# Engineering a nanobody against a cyanobacterial HMA domain

The target was a heavy-metal-associated (HMA) domain-containing protein from Cyanobacteriota, possibly represented here by a single domain. The site considered was a largely helical surface bordered by loops.

Target sequence: MTLQLTVPKLACSACANTITKAIQSIESTAKVQADPKTKLVSIETQAPETKIKEVIAAIGYPSV

The binder was a 118-residue nanobody (VHH) with three complementarity-determining regions, CDR1 to CDR3.

Starting sequence: EVQLVESGGGLVQPGRSLTLSCAASGFISSGDSMGWYRQAPGKQRELVAAIPDGTTYYADSVKGRFTISRDNAKNSIYLQMNSLRPEDTALYYCAAHVFSDDSVSRYWGQGTQVTVSS

This is the structural model for those sequences.
């Protein structure tokens, strides 16, 4: 399943890496593309959307 | 290695308040995130509140009623739960996200039961 989330606080590559690692802490095989320019995070995952949104919010990057 | 120990759960009547505490053993810096999750019987664990880097996040179901706070000197976070409802009945877990150069590690406590019933 592919999810697209808008993350307003995604501003730089370090933020993108942090978001990616947090998602992969739920599912190590998840494929994540986080773009600081567009604020879009694209996730190919088998995890539920609510869990992906929760982990990102928990580390300070809530999606809209 | 981080260990998290929750306390403060119990049985309370609707409309009353409880304060949960979570003490971390091990080093957690101010840049690491801590938070509270809960799991009601038959439901998935859900995020309740988080305090990443000193800012706060609340689930919509608890906003205005619950308050998370952090004491870095004691390596602890707290959840003030006001106006408790039967729907808040759950096992409440403390969690931490600890950042390193190459990873994010997640740590969970064993949980403290909160029961809201008349």
């Amino acid at each position: 399943m592919t999810l697209q989330l808008t993350v307003p606080k995604l501003a730089c590559s370090a933020c993108a890496n942090t978001i990616t690692k947090a998602i992969q802490s739920i599912e190590s095989t998840a494929k994540v593309q986080a773009d600081p320019k567009t604020k879009l995070v694209s996730i190919e995952t088998q995890a539920p959307e609510t869990k992906i949104k929760e982990v990102i919010a928990a580390i300070g990057y809530p999606s809209v | 290695e981080v260990q998290l120990v929750e306390s403060g759960g119990g049985l309370v009547q609707p409309g009353r308040s409880l304060t949960l505490s979570c003490a971390a053993s091990g080093f957690i810096s101010s840049g690491d995130s801590m938070g509270w999750y809960r799991q009601a019987p038959g439901k998935q664990r859900e995020l309740v509140a988080a305090i990443p880097d000193g800012t706060t996040y609340y689930a919509d179901s608890v906003k205005g009623r619950f308050t998370i706070s952090r004491d870095n000197a004691k390596n602890s976070i707290y959840l003030q739960m006001n106006s408790l409802r039967p729907e808040d009945t759950a096992l409440y877990y403390c969690a931490a996200h600890v950042f390193s150069d190459d990873s994010v590690s997640r740590y969970w406590g064993q949980g403290t039961q909160v029961t809201v019933s008349s």

All structures and binding effects described here were computed, not measured, and should be read as predictions. Residues are numbered sequentially along each chain rather than by an antibody scheme. Each variant was built on and compared with the template, the best design at that point.

## V104E

After V104E in CDR3, the binder was predicted to bind more loosely. The mutation exchanged a hydrophobic side chain for a charged one, but neither the starting design nor the variant could be placed reliably on the target, so no contact explained the loss.

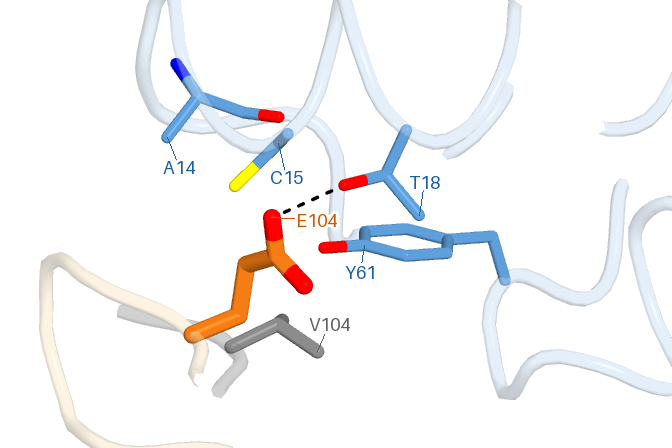
V104E near target A14, C15, T18 and Y61, with the template overlaid on the variant's pose (old side chain gray, new one orange, target residues blue). Each close-up shows one of several predicted models, with close polar atoms joined by dashes; only those that persist from model to model count as bonds in the text.

## D102W

As far as predicted binding went, D102W was neutral. A large aromatic ring in place of this CDR3 carboxylate left the binding mode unresolved, and the mutation was not kept.

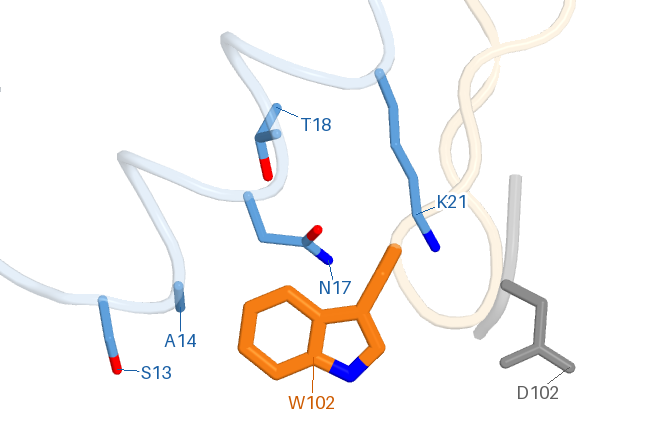
D102W near target S13, A14, N17, T18 and K21, with the template overlaid on the variant's pose.

## S33F + V104Q

Modeling suggested that, upon S33F + V104Q, the binder lost affinity. The pair added bulk to CDR1 and polarity to CDR3, but their effects could not be separated, and the complex remained uncertain.

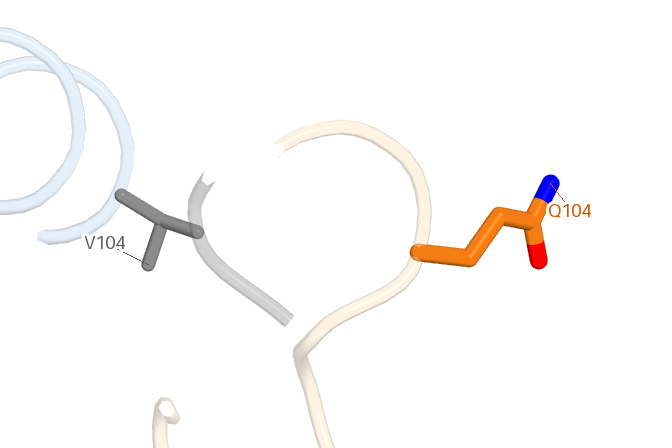
V104Q, with the template overlaid on the variant's pose and no target residue in range.

## Y57R

After Y57R, the binder was expected to hold the target more weakly. A flexible cation replaced an aromatic ring in CDR2, and again there was no dependable structure to explain the result.

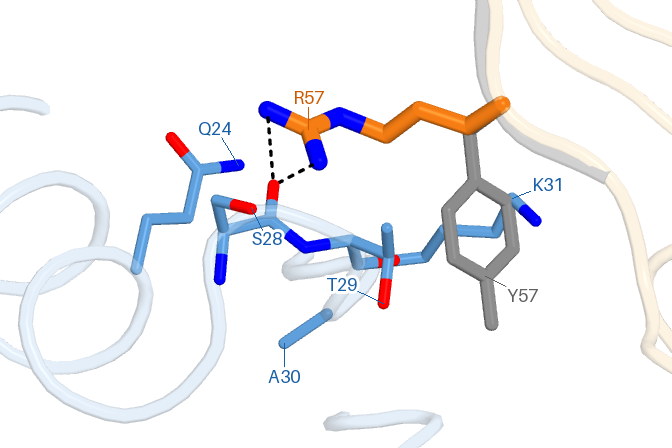
Y57R near target Q24 and S28 to K31, with the template overlaid on the variant's pose.

## D102T

For computed binding, D102T made little difference. The threonine in CDR3 only grazed target K21, and the starting design remained the template.

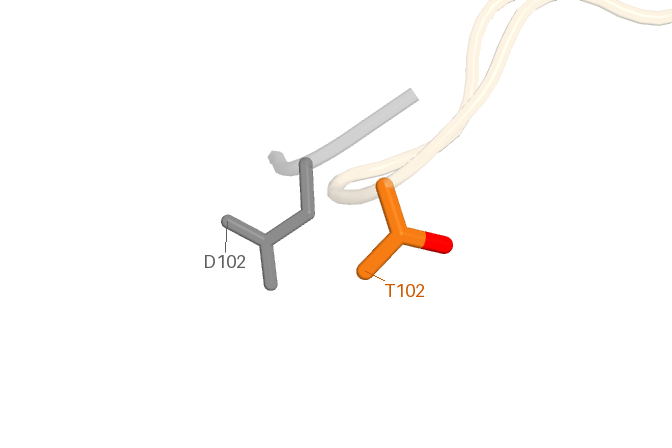
D102T, with no target residue close enough to draw.

## P52R

Modeling suggested that P52R gained the binder affinity. Whereas the proline design had no well-defined placement, the new CDR2 arginine lay against target I59 and hydrogen-bonded to its backbone. Arginine probably suited this spot because its aliphatic stem can cover a hydrophobic side chain while its tip donates a hydrogen bond to a carbonyl. Removing proline may also have freed the loop. This variant became the template.

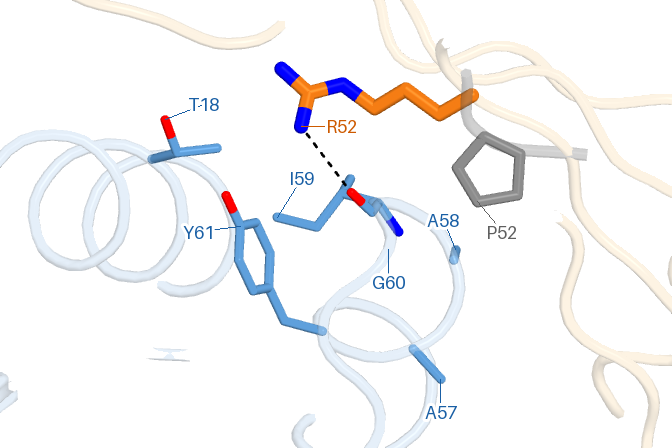
P52R beside target T18 and A57 to Y61.

## H97F

After H97F in CDR3, the binder was predicted to bind much as before. Histidine had touched only target I59, whereas phenylalanine also reached V55 and A58, and binder R106 settled against target S25. The wider contact brought no clear advantage, so the template kept its histidine.

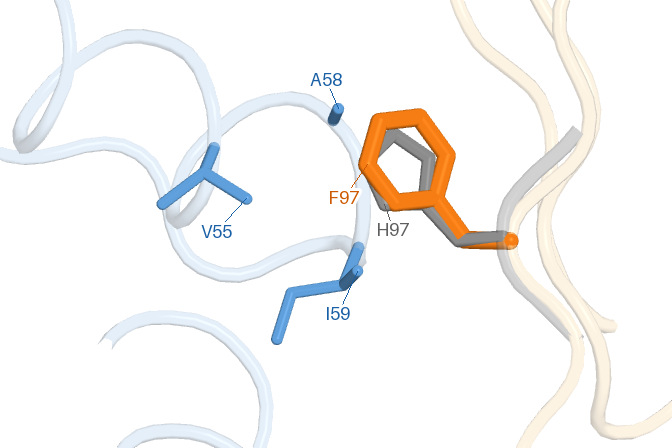
H97F beside target V55, A58 and I59.

## F99I

In terms of predicted binding, F99I was beneficial. The smaller CDR3 side chain stayed on target I59 but gave up contact with T18. The backbones of binder S100 and D101 lost their hydrogen bonds to target K21, and that of D101 bonded to target N17 instead. Isoleucine may have let the loop sit more comfortably, despite the contacts given up. F99I was carried forward.

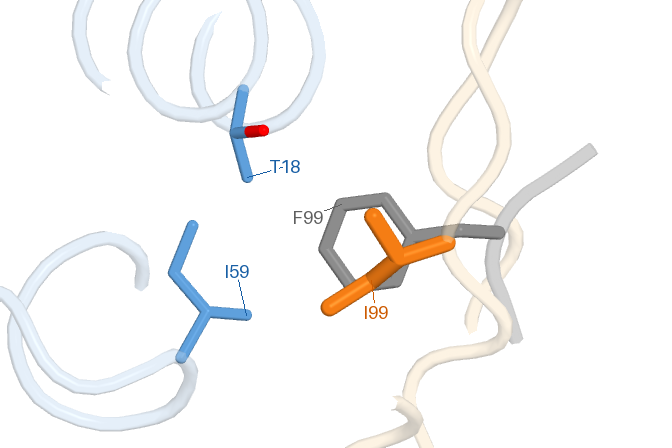
F99I beside target T18 and I59.

## S33A

Modeling suggested that the binder retained its affinity upon S33A. In CDR1, serine had rested on target I59 and hydrogen-bonded to the backbone of A58. Alanine preserved only the packing, which implied that the hydroxyl was dispensable. The template was left unchanged.

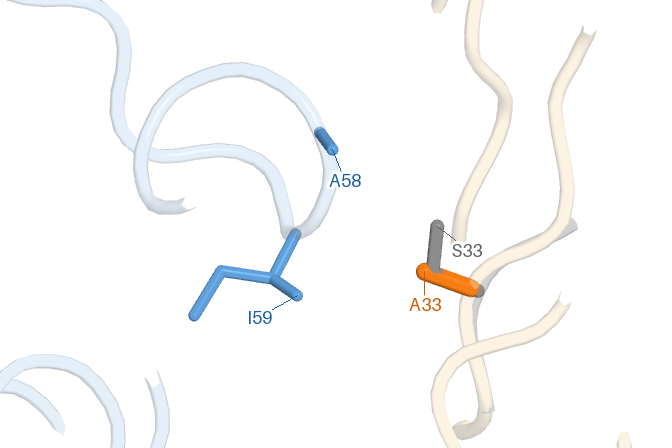
S33A beside target A58 and I59.

## S33T

After S33T, the binder was predicted to bind far more loosely. The arrangement in which serine met target A58 and I59 gave way to an uncertain complex. Threonine keeps the hydroxyl but adds a methyl branch near the backbone, for which there was probably no room.

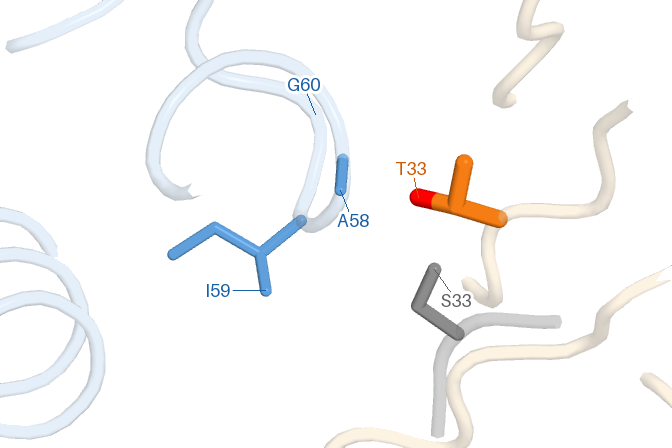
S33T near target A58, I59 and G60.

## S33L

As far as modeled binding went, S33L was severely detrimental. Leucine might seem a natural partner for target I59, yet the binder could no longer be positioned with confidence. Size apparently mattered more than hydrophobicity this close to the target backbone.

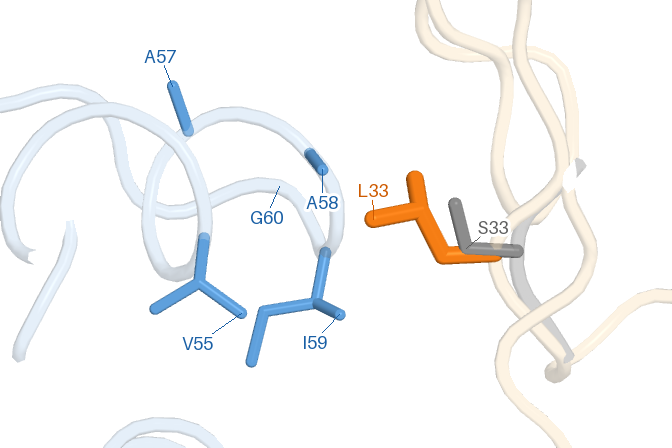
S33L overlaid on the template's pose, near target V55 and A57 to G60.

## S33F + Y57F

Modeling indicated a large loss of affinity upon S33F + Y57F, and the binder shifted on the target. F33 contacted target V55, A58 and I59 without serine's hydrogen bond, while binder residue 57 moved from target A57 and P62 to T18, K21, A22 and I59. Binder H97 gained contact with target A58, but L47 and A50 lost their packing on target A57 and A58, respectively, and R52 lost its bond to the I59 backbone. Bulk at position 33 was a plausible cause, although Y57F was not tested alone.

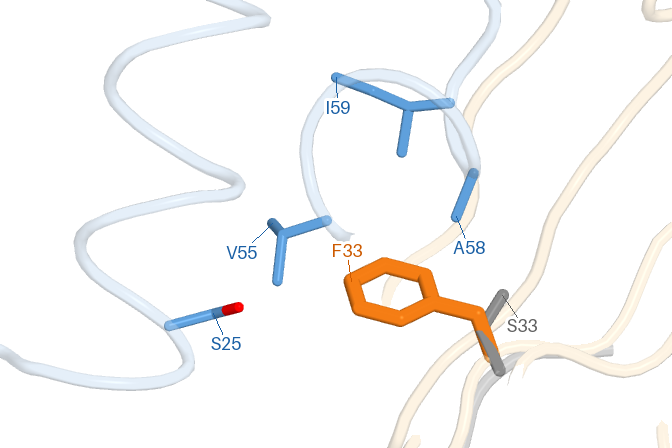
S33F near target S25, V55, A58 and I59, with the template overlaid on the variant's pose.

## H97F + S105D

After H97F + S105D, both in CDR3, the binder was predicted to bind more tightly. F97 covered target A58 as well as I59, a nonpolar patch suited to a phenyl ring. Binder R106 gained packing on target S25 and hydrogen bonds to its side chain and backbone. Position 105 made no lasting contact as either residue.

H97F alone had been neutral, but in a template that still had F99. The gain might therefore have come from an indirect effect of D105, from F97 fitting better alongside I99, or from both. The two mutations entered the template together.

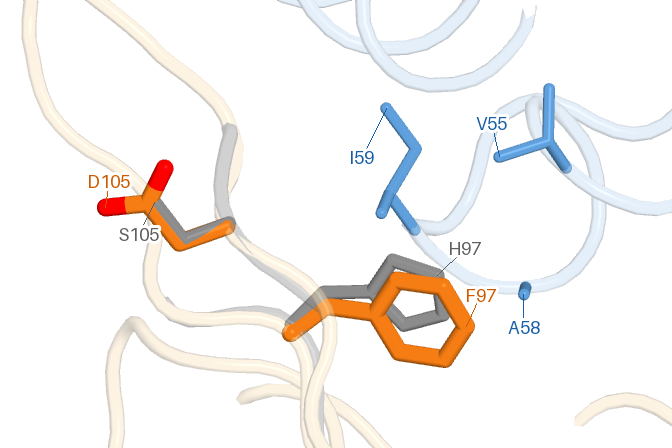
H97F + S105D, with target V55, A58 and I59.

## R52Y + I99H

For predicted binding, R52Y + I99H was highly damaging. Both original residues had leaned on target I59, with R52 also bonding to its backbone, and no reliable complex emerged without them. Tyrosine lacks arginine's flexible reach and histidine is more polar than isoleucine, so either could have been responsible.

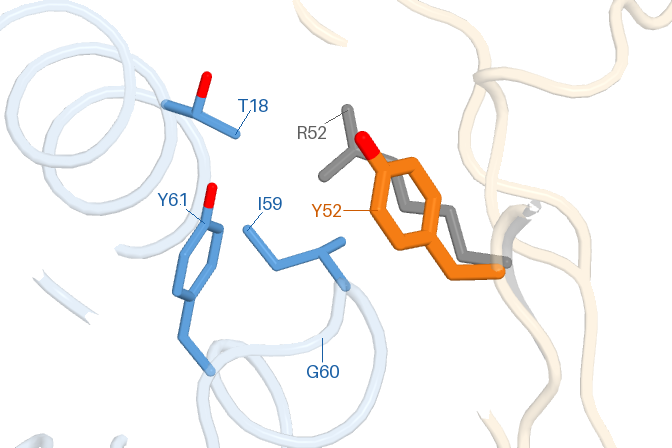
R52Y overlaid on the template's pose, near target T18, I59, G60 and Y61.

## S33Y

Modeling suggested that, upon S33Y, the binder lost much of its affinity. The defined binding mode disappeared, as would be expected if a phenol ring could not fit where serine had met target A58 and I59.

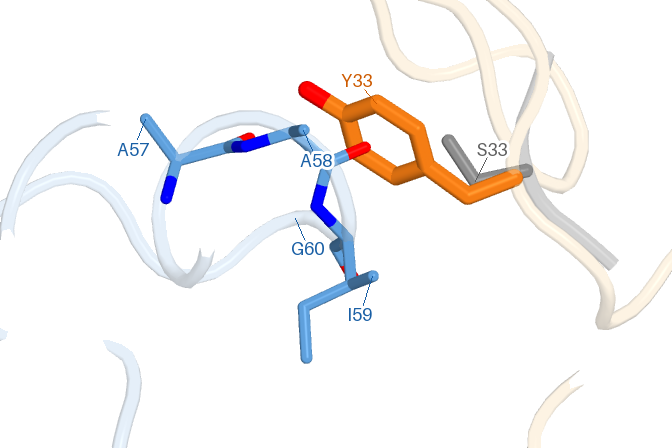
S33Y overlaid on the template's pose, near target A57 to G60.

## T56I

After T56I in CDR2, the binder was expected to bind about as well as before. Neither side chain engaged the target consistently. Elsewhere, binder R106 lost its packing on target S25 and I26 and its bond to the S25 side chain, apparently at little cost. The mutation was not adopted.

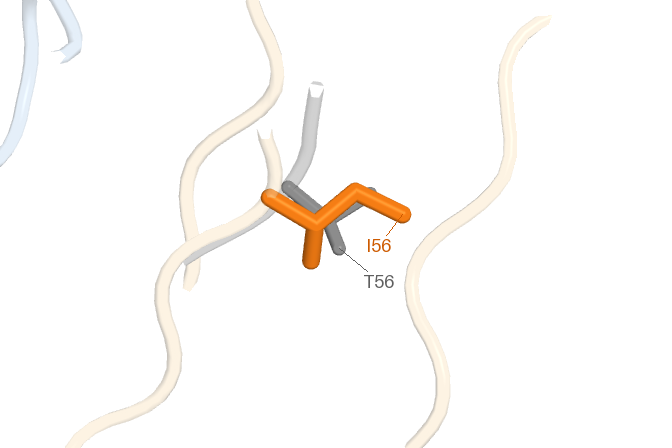
T56I, with no target residue close enough to draw.

## D101L

As far as computed binding went, D101L was neutral. This CDR3 residue bonded to target N17 through its backbone, which leucine could do as well as aspartate. That probably explained the tolerance for so different a side chain. The template retained D101.

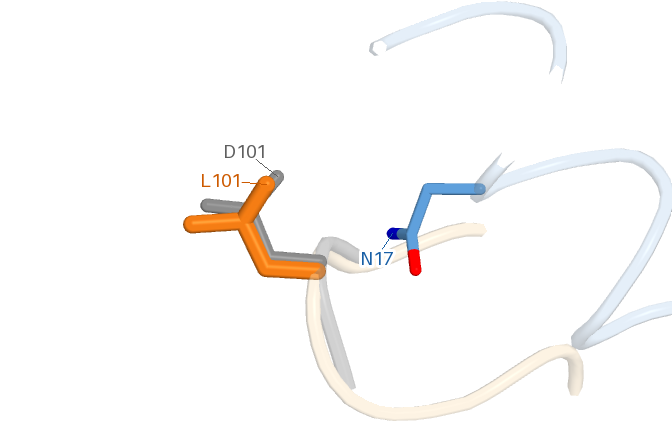
D101L beside target N17.

## T56P

Modeling suggested that the binder gained affinity upon T56P. Neither residue made a persistent contact with the target, so the interface offered no direct explanation. Proline restricts the backbone in a way that threonine and isoleucine do not, and it may have steadied CDR2 between binder R52 and Y57. T56P joined the template.

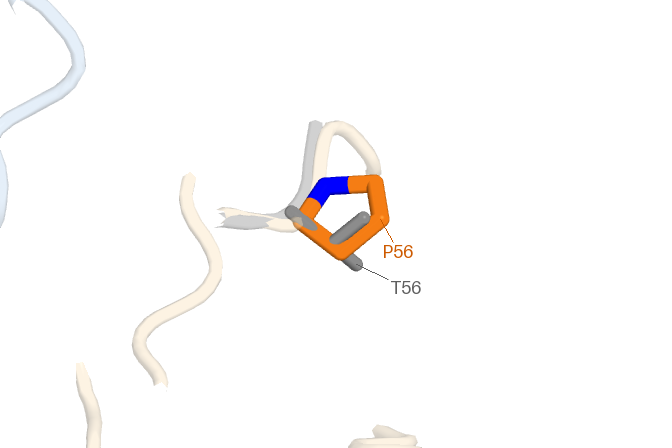
T56P, with no target residue close enough to draw.

## R106Y

After R106Y in CDR3, the binder was predicted to bind much more weakly. Tyrosine still touched target S25 and bonded to its side chain, but it lost the bond to the S25 backbone and exchanged packing on I26 for V55. Since T56I had shed R106's other contacts harmlessly, the backbone bond, or arginine's charge and flexibility, seemed the more important loss. R106 was retained.

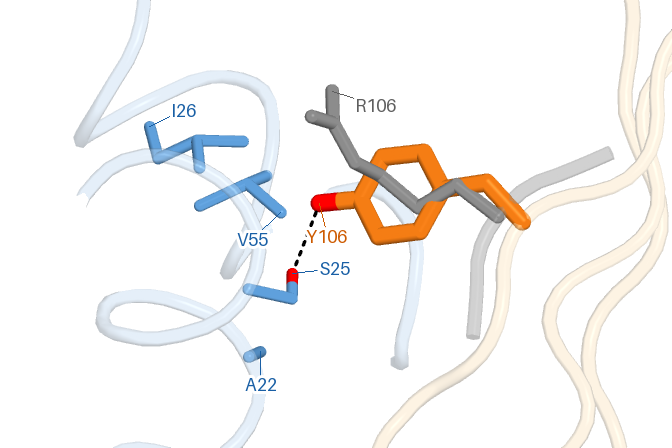
R106Y near target A22, S25, I26 and V55.

## P52R + T56P + H97F + F99I + S105D

The best design carried these five mutations. It was predicted to bind far better than the starting nanobody, and its interface was modeled with confidence.

Final sequence: EVQLVESGGGLVQPGRSLTLSCAASGFISSGDSMGWYRQAPGKQRELVAAIRDGTPYYADSVKGRFTISRDNAKNSIYLQMNSLRPEDTALYYCAAFVISDDSVDRYWGQGTQVTVSS

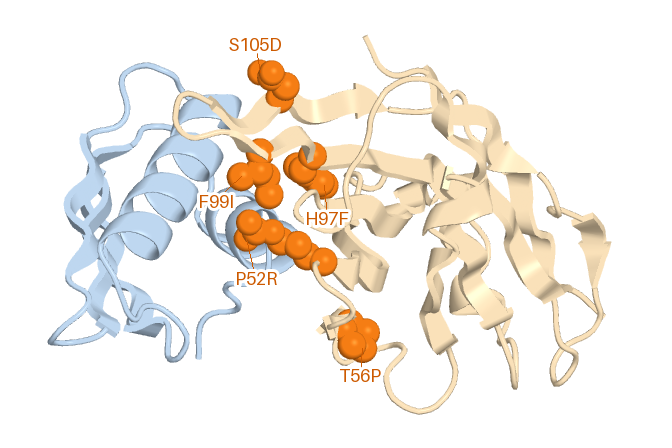
The final complex, with the target pale blue, the binder pale orange and the mutated side chains as orange spheres.

## What this target wants from a binder

The predictions favored a binder gathered around target A58 and I59, covering their nonpolar side chains and hydrogen-bonding to the backbone. Arginine at binder position 52 did both at I59. Isoleucine was preferred to phenylalanine at 99, and phenylalanine at 97 was favored in the company of I99 and D105. Position 33 needed to be very small, either serine or alanine.

Around this center, the models favored arginine at 106, reaching the backbone of target S25, and proline at 56, which appeared to act indirectly. Binder Y57 lay on target A57 and P62, V104 on target K21 and A22, and A50 and framework L47 on target A58, although these contacts were not tested individually in the final binding mode. The backbones of binder R45, L47 and D101 bonded to target K51, E54 and N17, respectively, and position 101 accepted leucine as readily as aspartate.

The predictions argued most strongly against branched or bulky residues at 33, tyrosine at 106, and the pair R52Y + I99H. More contact was not in itself an advantage: the favored side chains appeared to be those that fitted around target I59 without crowding it.